A surface that mixes charged and greasy groups asks a binder to cover the nonpolar patches while replacing the water around any polar group it buries. The cystatin domain-containing protein from Acinetobacter posed this problem to an antibody Fv, with acidic residues on a helix and lysines among small hydrophobic residues on its strands. All structures and binding outcomes described here were computed rather than measured.

Target sequence: MRLSIIGALAVAMTVLVKDKAVKCKKFELTDVSSGELIAARTLATEGQYFAIHEMVAKIQLIDDKGNKYQVTYEMLADTSSANFKKFEEMDYELQLKLNAESLENPSS

Starting Fv: VH: QITLKESGPTLVKPTQTLTLTCTFSGFSPYLTNLQVSWIRQPPGKALEWLASIYTDDRKFYNPSLKSRLTVTKDTSKNQVVLTMTNMDPVDTATYYCAHMRDDNLVYWGQGTLVTVSS VL: DIQMTQSPSSLSTSVGDRVTITCRASQDVEDFVAWYQQKPGKAPKLLIYDADELQSGVASRFSGSGSGTDFTFTISSLQPEDVATYFCQQDYDAEFTFGQGTKLEIK

Modelled complex:
């Protein structure tokens, strides 16, 4: 089971679903394996940043009904920098949670 | 700093097709997104949204004008093109392009006045 | 189609006065309302987004409030450079709509 954390966006983000725009005010950030991070980096084309692709692998946006949506590189690259700070803050909080679980299960 | 500029004809005859180009400059090499709305404003009147094109090439049009509007983009030229068919004198307006960020119209071009008359 | 009804249509007041402009949506748009300033002969400028968030570089005398259907834009102390037309806009869905505008003048 993967550990995740729910965060709030600083600025609502829009997800385009078929012919509708859906507003999201929250996101879920989920831990990913090292293999998933490497796979995310392989998606980078010239001029794109690995860090943004890595964050794409971790984040789903959440609408007011609780539906979850994948994000694209372009969505994260074009959103307010305040939102990217929220992603980084929650990623840090997730790492703290992972560390705490490791201490609770020190065997192995 | 992102700068947008509208270009195209300033005088169009009734029934003709208007083609307007929005050109981006000063665009950061780290932001490759062309995400644009077109808005018009008849002289002394309210703003009216026409069309939007998003990064993933999805397009949305004002329902009352949808049959007359086409928006396309050319990322290699940093351009977005609006085409509006069957122009009428009531379409006389200043036409703006604006950059969208999180659906907010953050950067606007200076606008171009298009007059439709015989 | 979401209608945005803005009032008043024009307003004349004095430097230093508090200015209040309202906007009513025809349906619940949550807090997805923006406010724009348009000075004569110029393109609109974004001032407020998400009903109450101040855009970067915008003076603190400008503010917004509201949610649902009723929204308010306020200038706490009118300055001479605030002569402009002000528009509200909903961005709740992809089919944006604007209010009719409020022309602000100084007596």
């Amino acid at each position: 089971m993967r550990l995740s954390i729910i965060g709030a966006l600083a600025v609502a983000m829009t997800v385009l679903v078929k012919d509708k725009a859906v507003k999201c005010k929250k996101f879920e950030l989920t831990d990913v394996s090292s293999g998933e991070l490497i796979a995310a980096r392989t998606l980078a084309t010239e001029g794109q940043y690995f860090a943004i692709h890595e964050m794409v692998a971790k984040i789903q946006l959440i609408d007011d009904k609780g539906n979850k949506y994948q994000v694209t590189y372009e969505m994260l690259a074009d959103t307010s920098s305040a939102n990217f700070k929220k992603f980084e803050e929650m990623d840090y909080e997730l790492q703290l949670k992972l560390n705490a679980e490791s201490l609770e299960n020190p065997s192995s | 700093q992102i700068t947008l500029k509208e270009s195209g004809p300033t005088l169009v005859k009734p029934t003709q097709t208007l083609t307007l180009t929005c050109t981006f400059s000063g665009f950061s090499p780290y932001l490759t997104n062309l995400q644009v709305s077109w808005i018009r404003q008849p002289p002394g009147k309210a703003l009216e949204w026409l069309a939007s094109i998003y990064t993933d090439d999805r397009k949305f049009y004002n329902p009352s004008l949808k049959s007359r509007l086409t928006v396309t983009k050319d990322t290699s030229k940093n351009q977005v093109v609006l085409t509006m068919t069957n122009m009428d004198p009531v379409d006389t307006a200043t036409y703006y392009c604006a950059h969208m960020r999180d659906d907010n119209l953050v950067y606007w071009g200076q606008g171009t006045l298009v007059t439709v008359s015989s | 189609d979401i209608q945005m009804t803005q009032s008043p249509s024009s307003l004349s007041t004095s430097v230093g006065d508090r200015v209040t402009i309202t906007c009513r949506a025809s349906q619940d748009v949550e807090d997805f309302v923006a406010w724009y300033q348009q000075k004569p002969g110029k393109a609109p400028k974004l001032l407020i987004y998400d009903a109450d968030e101040l855009q970067s570089g915008v003076a603190s005398r400008f503010s917004g409030s509201g949610s649902g259907t009723d929204f308010t834009f306020t200038i706490s102390s009118l300055q001479p450079e605030d002569v402009a037309t002000y528009f509200c806009q909903q961005d709740y869905d992809a089919e944006f709509t604007f209010g009719q505008g409020t022309k602000l003048e100084i007596k």

Numbering runs sequentially along each chain and follows no antibody scheme. In the starting design, the first reference, heavy-chain Asn33, Gln35 and Thr55 met the target's helix at Glu74 and Asp78. Heavy-chain Tyr54, Arg58 and Phe60 gathered around target Leu16, while light-chain carboxylates paired with target Lys23 and Lys25. Each mutant was made from the reference, the best design so far, and compared with it.

With heavy-chain Gln35 changed to Lys and Asp102 to Asn, the predicted interaction was essentially undisturbed. Position 35 lost its hydrogen bond to target Asp78, and position 102 lost those to target Thr79 and Ser80 while still touching Val11. These bonds seemed to contribute little net benefit here, although the two mutations could have offset each other. Neither was kept.

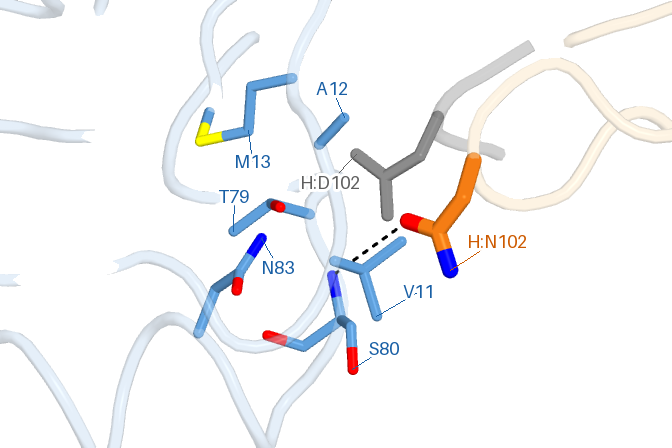
Heavy-chain Asp102 to Asn near target Val11, Thr79 and Ser80, with the old side chain gray, the new one orange and target residues blue. Dashes in these pictures mark polar contacts in a single prediction; some don't hold up in repeat predictions, and the text doesn't count them.

Heavy-chain His99 to Tyr was evaluated, and this mutant was predicted to bind about as strongly as the reference. Histidine had only grazed target Asp78, and tyrosine found no lasting contact, so there was apparently little to lose. Histidine stayed.

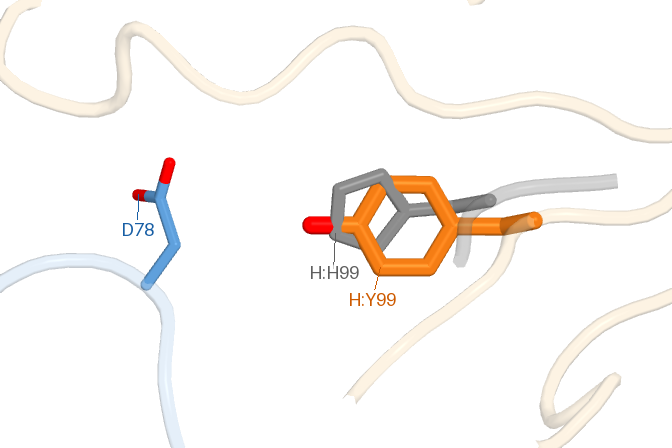
Heavy-chain His99 to Tyr beside target Asp78.

Introducing heavy-chain Thr55 to Tyr and Asp102 to Asn gave far looser predicted binding. The Fv could no longer be placed reliably on the target. Because Asn102 had been tolerated in another pairing, suspicion fell on the bulky ring replacing a threonine that had rested against target Glu74.

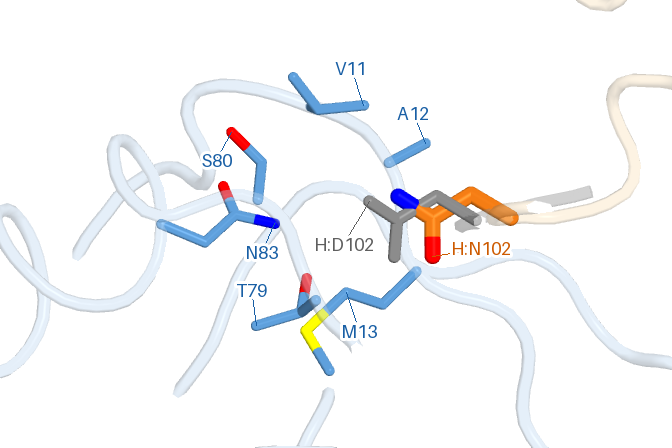
Heavy-chain Asp102 to Asn among target Val11, Met13, Thr79 and Ser80.

Heavy-chain Asn33 to Asp and Asp102 to Trp were modelled together and appeared to impair binding severely. No trustworthy complex emerged. A carboxylate at position 33 might have repelled target Asp78, and an indole at 102 might have crowded target Thr79, but the effects could not be separated.

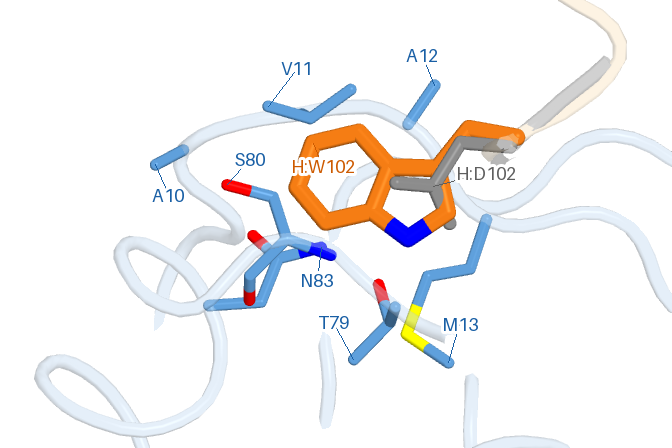
Heavy-chain Asp102 to Trp, overlaid on the earlier pose near target Val11, Thr79 and Ser80.

Owing to heavy-chain Tyr30 to Gly and Asn33 to Val, the predicted interaction was greatly reinforced. Tyrosine had leaned on target Tyr49, whereas glycine hydrogen-bonded through its backbone to target Tyr73. Valine touched target Glu74 as well as Asp78, and heavy-chain His99 and Arg101 gained hydrogen bonds to that aspartate, the arginine to its backbone. The pair plausibly let the heavy chain settle more closely on the helix, though neither mutation was isolated. This mutant became the reference.

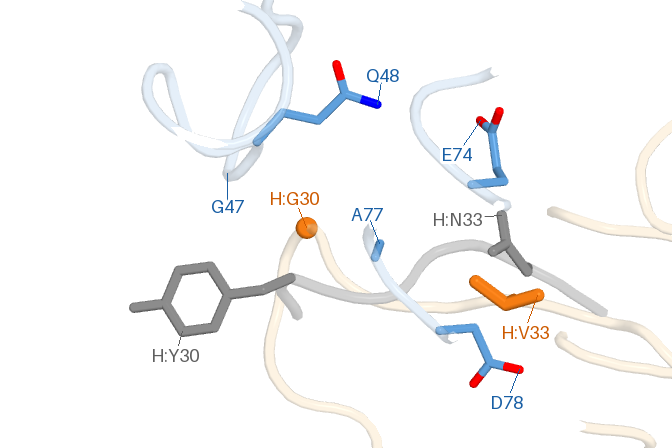
Heavy-chain Tyr30 to Gly and Asn33 to Val near target Gly47, Glu74 and Asp78, with the old binder overlaid on the new pose.

On evaluation, heavy-chain Val33 to Phe was predicted to bind more weakly than the reference. The ring kept valine's partners and also reached target Ala77, but the bond from heavy-chain Gly30 to target Tyr73 disappeared. The extra bulk may have propped the loop away from the helix.

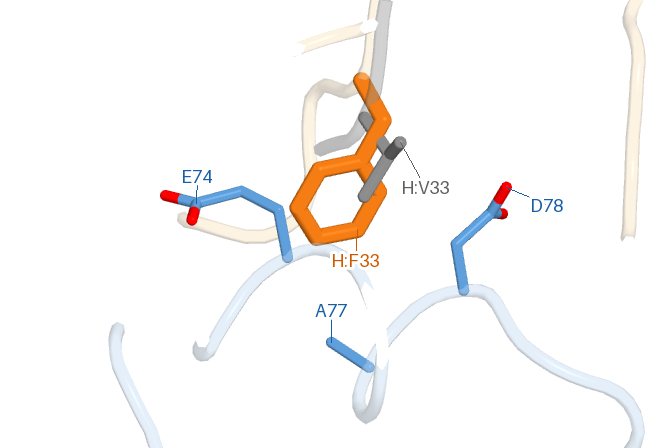
Heavy-chain Val33 to Phe against target Glu74, Ala77 and Asp78.

When light-chain Phe32 to Tyr and Tyr92 to Ala were introduced, predicted binding held about steady. Either ring at position 32 lay against target Ala12, Lys23 and Lys25, and either residue at 92 merely brushed Lys23. The added hydroxyl and the deleted ring thus seemed to matter little, and the reference stood.

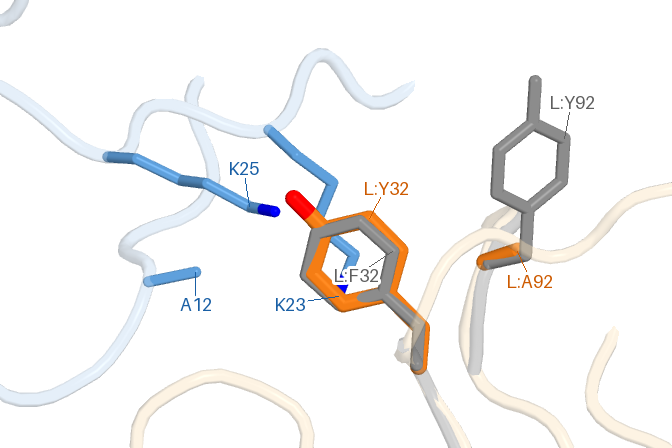
Light-chain Phe32 to Tyr and Tyr92 to Ala with target Ala12, Lys23 and Lys25.

The next model combined heavy-chain Phe60 to Ala with light-chain Phe32 to Lys, and predicted binding was badly impaired. No dependable binding geometry was found. The first mutation removed a ring covering target Leu16 and Asp19, and the second put a positive charge where a ring had met target Lys23 and Lys25. Either could have been responsible.

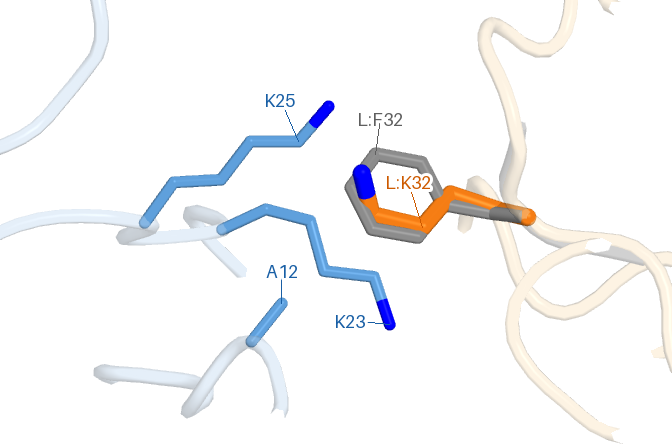
Light-chain Phe32 to Lys, overlaid on the earlier pose beside target Ala12, Lys23 and Lys25.

As a result of heavy-chain His99 to Val, the computed interaction was deeply undermined, leaving the Fv's placement uncertain. In this reference the histidine hydrogen-bonded to target Asp78, which a valine side chain cannot do. Tyrosine had been tolerated before that bond formed, so the contrast might reflect the changed surroundings as well as valine's short, branched shape.

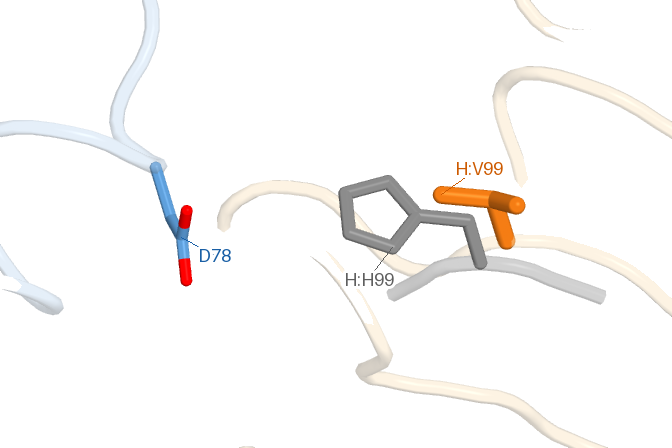
Heavy-chain His99 to Val beside target Asp78.

Heavy-chain Gly30 to Tyr was evaluated with light-chain Phe96 to Tyr, and the mutant was predicted to bind far more weakly than the reference. The restored Tyr30 touched target Gly47 but lacked the backbone bond to Tyr73, and heavy-chain Leu31 lost contact with target Tyr49. Light-chain position 96 had no stable target contact in either form, which made position 30 the likelier cause without proving it.

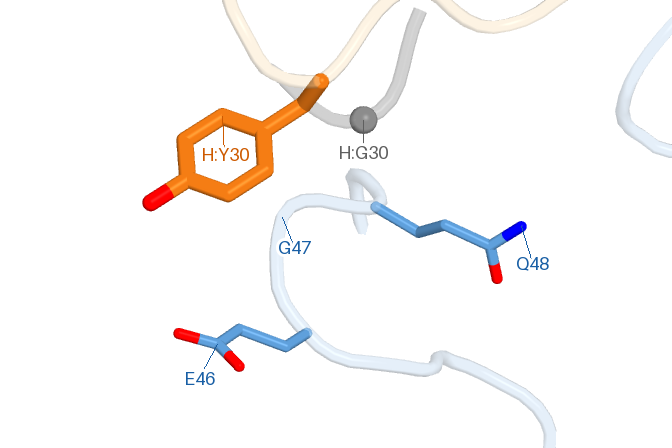
Heavy-chain Gly30 to Tyr near target Glu46, Gly47 and Gln48.

Introducing heavy-chain Thr55 to Ser gave tighter predicted binding. Both residues rested on target Glu74, so the contacts did not explain the gain. Shedding a methyl group while keeping the hydroxyl may have eased a close fit, consistent with the poor showing of the mutant carrying tyrosine there. Ser55 entered the reference.

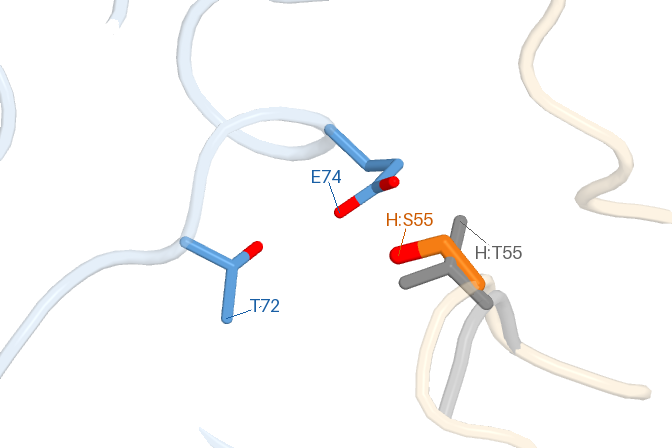
Heavy-chain Thr55 to Ser beside target Thr72 and Glu74.

Modelled together, heavy-chain Pro29 to His and Gly30 to Phe appeared to impair binding. Proline's faint contacts with target Gly47 and Tyr49 vanished along with glycine's bond to Tyr73, and neither replacement held on to the target. A ring at position 30 again accompanied a loss, although removing proline could also have altered the loop.

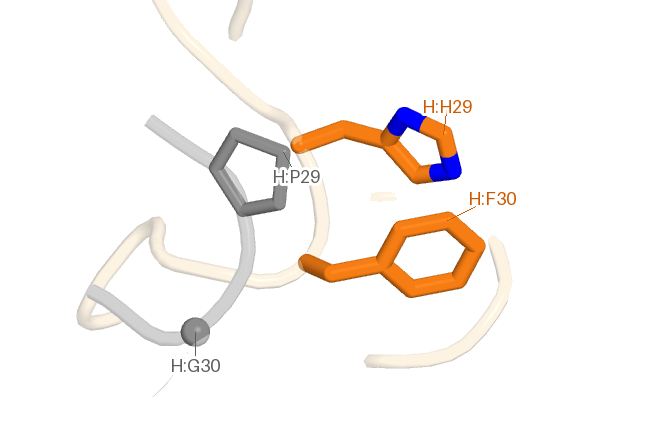
Heavy-chain Pro29 to His and Gly30 to Phe, with the old binder overlaid on the new pose.

Due to light-chain Phe32 to Trp, the predicted interaction was undermined. The indole kept target Lys23 but exchanged Ala12 and Lys25 for Thr14, Ala21 and Val22. Heavy-chain Asp102 also gained target Met13 and Thr14, losing Val11 and its bond to Thr79. Since tyrosine had preserved the original contacts, the larger ring probably forced a rearrangement that did not repay its cost.

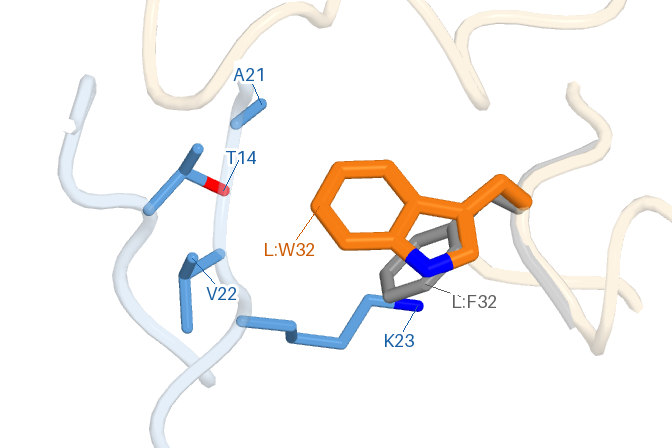
Light-chain Phe32 to Trp near target Thr14, Ala21, Val22 and Lys23, with the old binder overlaid on the new pose.

A mutant with heavy-chain Leu31 to Gln and Tyr54 to Asn was evaluated and predicted to bind much more weakly than the reference. It yielded no credible bound arrangement. Leucine had covered target Tyr49 and tyrosine target Leu16, so polar amides were presumably poor substitutes at one or both nonpolar contacts.

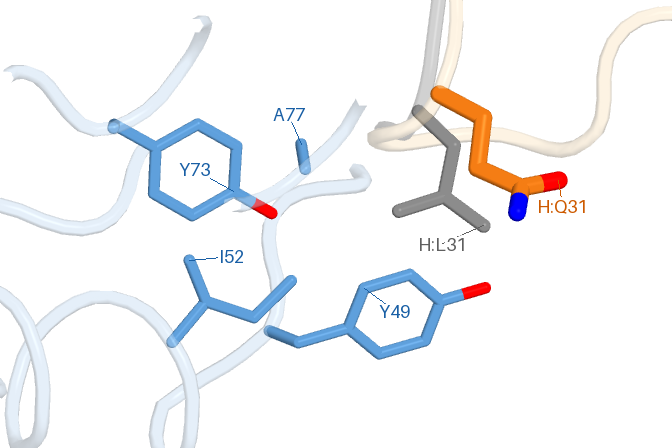
Heavy-chain Leu31 to Gln among target Tyr49, Ile52, Tyr73 and Ala77.

When heavy-chain Asp102 to Thr was introduced, predicted binding became far looser, and the complex was poorly defined. Aspartate had touched target Val11 and hydrogen-bonded to Thr79 and the Ser80 backbone. An earlier Asn102 mutant had lost those bonds without evident penalty, so threonine's branching close to the backbone may have mattered more than the missing charge.

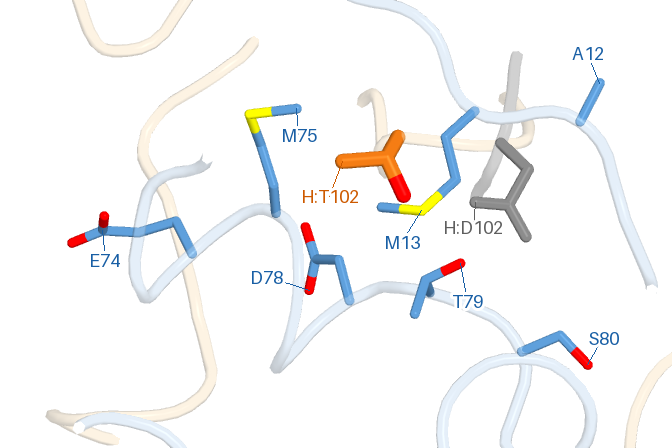
Heavy-chain Asp102 to Thr near target Met13, Asp78, Thr79 and Ser80.

Heavy-chain Asp103 to Asn and light-chain Tyr92 to Trp were modelled jointly and appeared to enhance binding. Asn103 gave up a hydrogen bond to target Thr14 and a salt bridge to Lys23, only skimming Leu16 and Ala21. Where Tyr92 had scarcely reached target Lys23, Trp92 lay against Lys20 and formed a backbone-to-backbone hydrogen bond with Ala21. An indole suits the hydrocarbon stem of a lysine, but neither mutation could be credited alone. The Fv shifted, and heavy-chain Asp102 moved to target Met13 and Thr14 as it had in the light-chain Trp32 mutant, so that move alone did not explain the gain. Both mutations were kept.

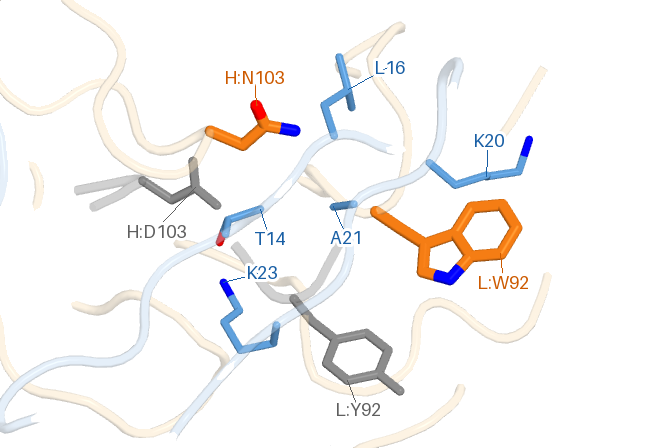
Heavy-chain Asp103 to Asn and light-chain Tyr92 to Trp with target Thr14, Leu16, Lys20, Ala21 and Lys23.

This mutant ranked best in the series, with predicted binding far better than that of the starting design. It carried heavy-chain Tyr30 to Gly, Asn33 to Val, Thr55 to Ser and Asp103 to Asn, together with light-chain Tyr92 to Trp.

Final Fv: VH: QITLKESGPTLVKPTQTLTLTCTFSGFSPGLTVLQVSWIRQPPGKALEWLASIYSDDRKFYNPSLKSRLTVTKDTSKNQVVLTMTNMDPVDTATYYCAHMRDNNLVYWGQGTLVTVSS VL: DIQMTQSPSSLSTSVGDRVTITCRASQDVEDFVAWYQQKPGKAPKLLIYDADELQSGVASRFSGSGSGTDFTFTISSLQPEDVATYFCQQDWDAEFTFGQGTKLEIK

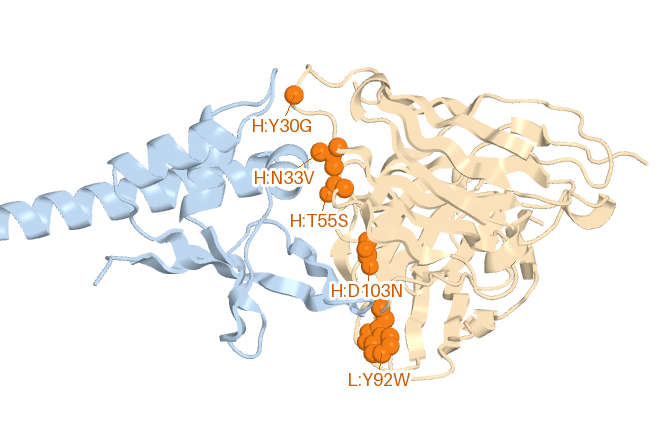
The whole final complex, with the target pale blue, the binder pale orange and side chains that differ from the start shown as orange spheres.

Against the target's helix, the predictions favored compact heavy-chain residues: glycine at 30, bonding through its backbone to target Tyr73, valine at 33 over Glu74 and Asp78, and serine at 55. Target Asp78 was best served by hydrogen-bond donors and positive charge, supplied by heavy-chain His99 and Arg101. Nonpolar cover came from heavy-chain Leu31 on target Tyr49 and from heavy-chain Tyr54 and Phe60 on target Leu16.

Along the strands, the favored design engaged the target's backbone through heavy-chain Arg58 and Asp102 and light-chain Trp92 and Ala94, with Trp92 accompanied by a neutral heavy-chain Asn103. Target Lys23 was met by a single aromatic ring at light-chain 32 and the carboxylate of light-chain Asp50. The predictions disfavored phenylalanine at heavy-chain 33, valine at 99, threonine at 102 and tryptophan at light-chain 32. Less directly, through paired mutations, they also argued against rings at heavy-chain 30 or 55, like charges beside the target's acids or lysines, and stripping away the nonpolar cover.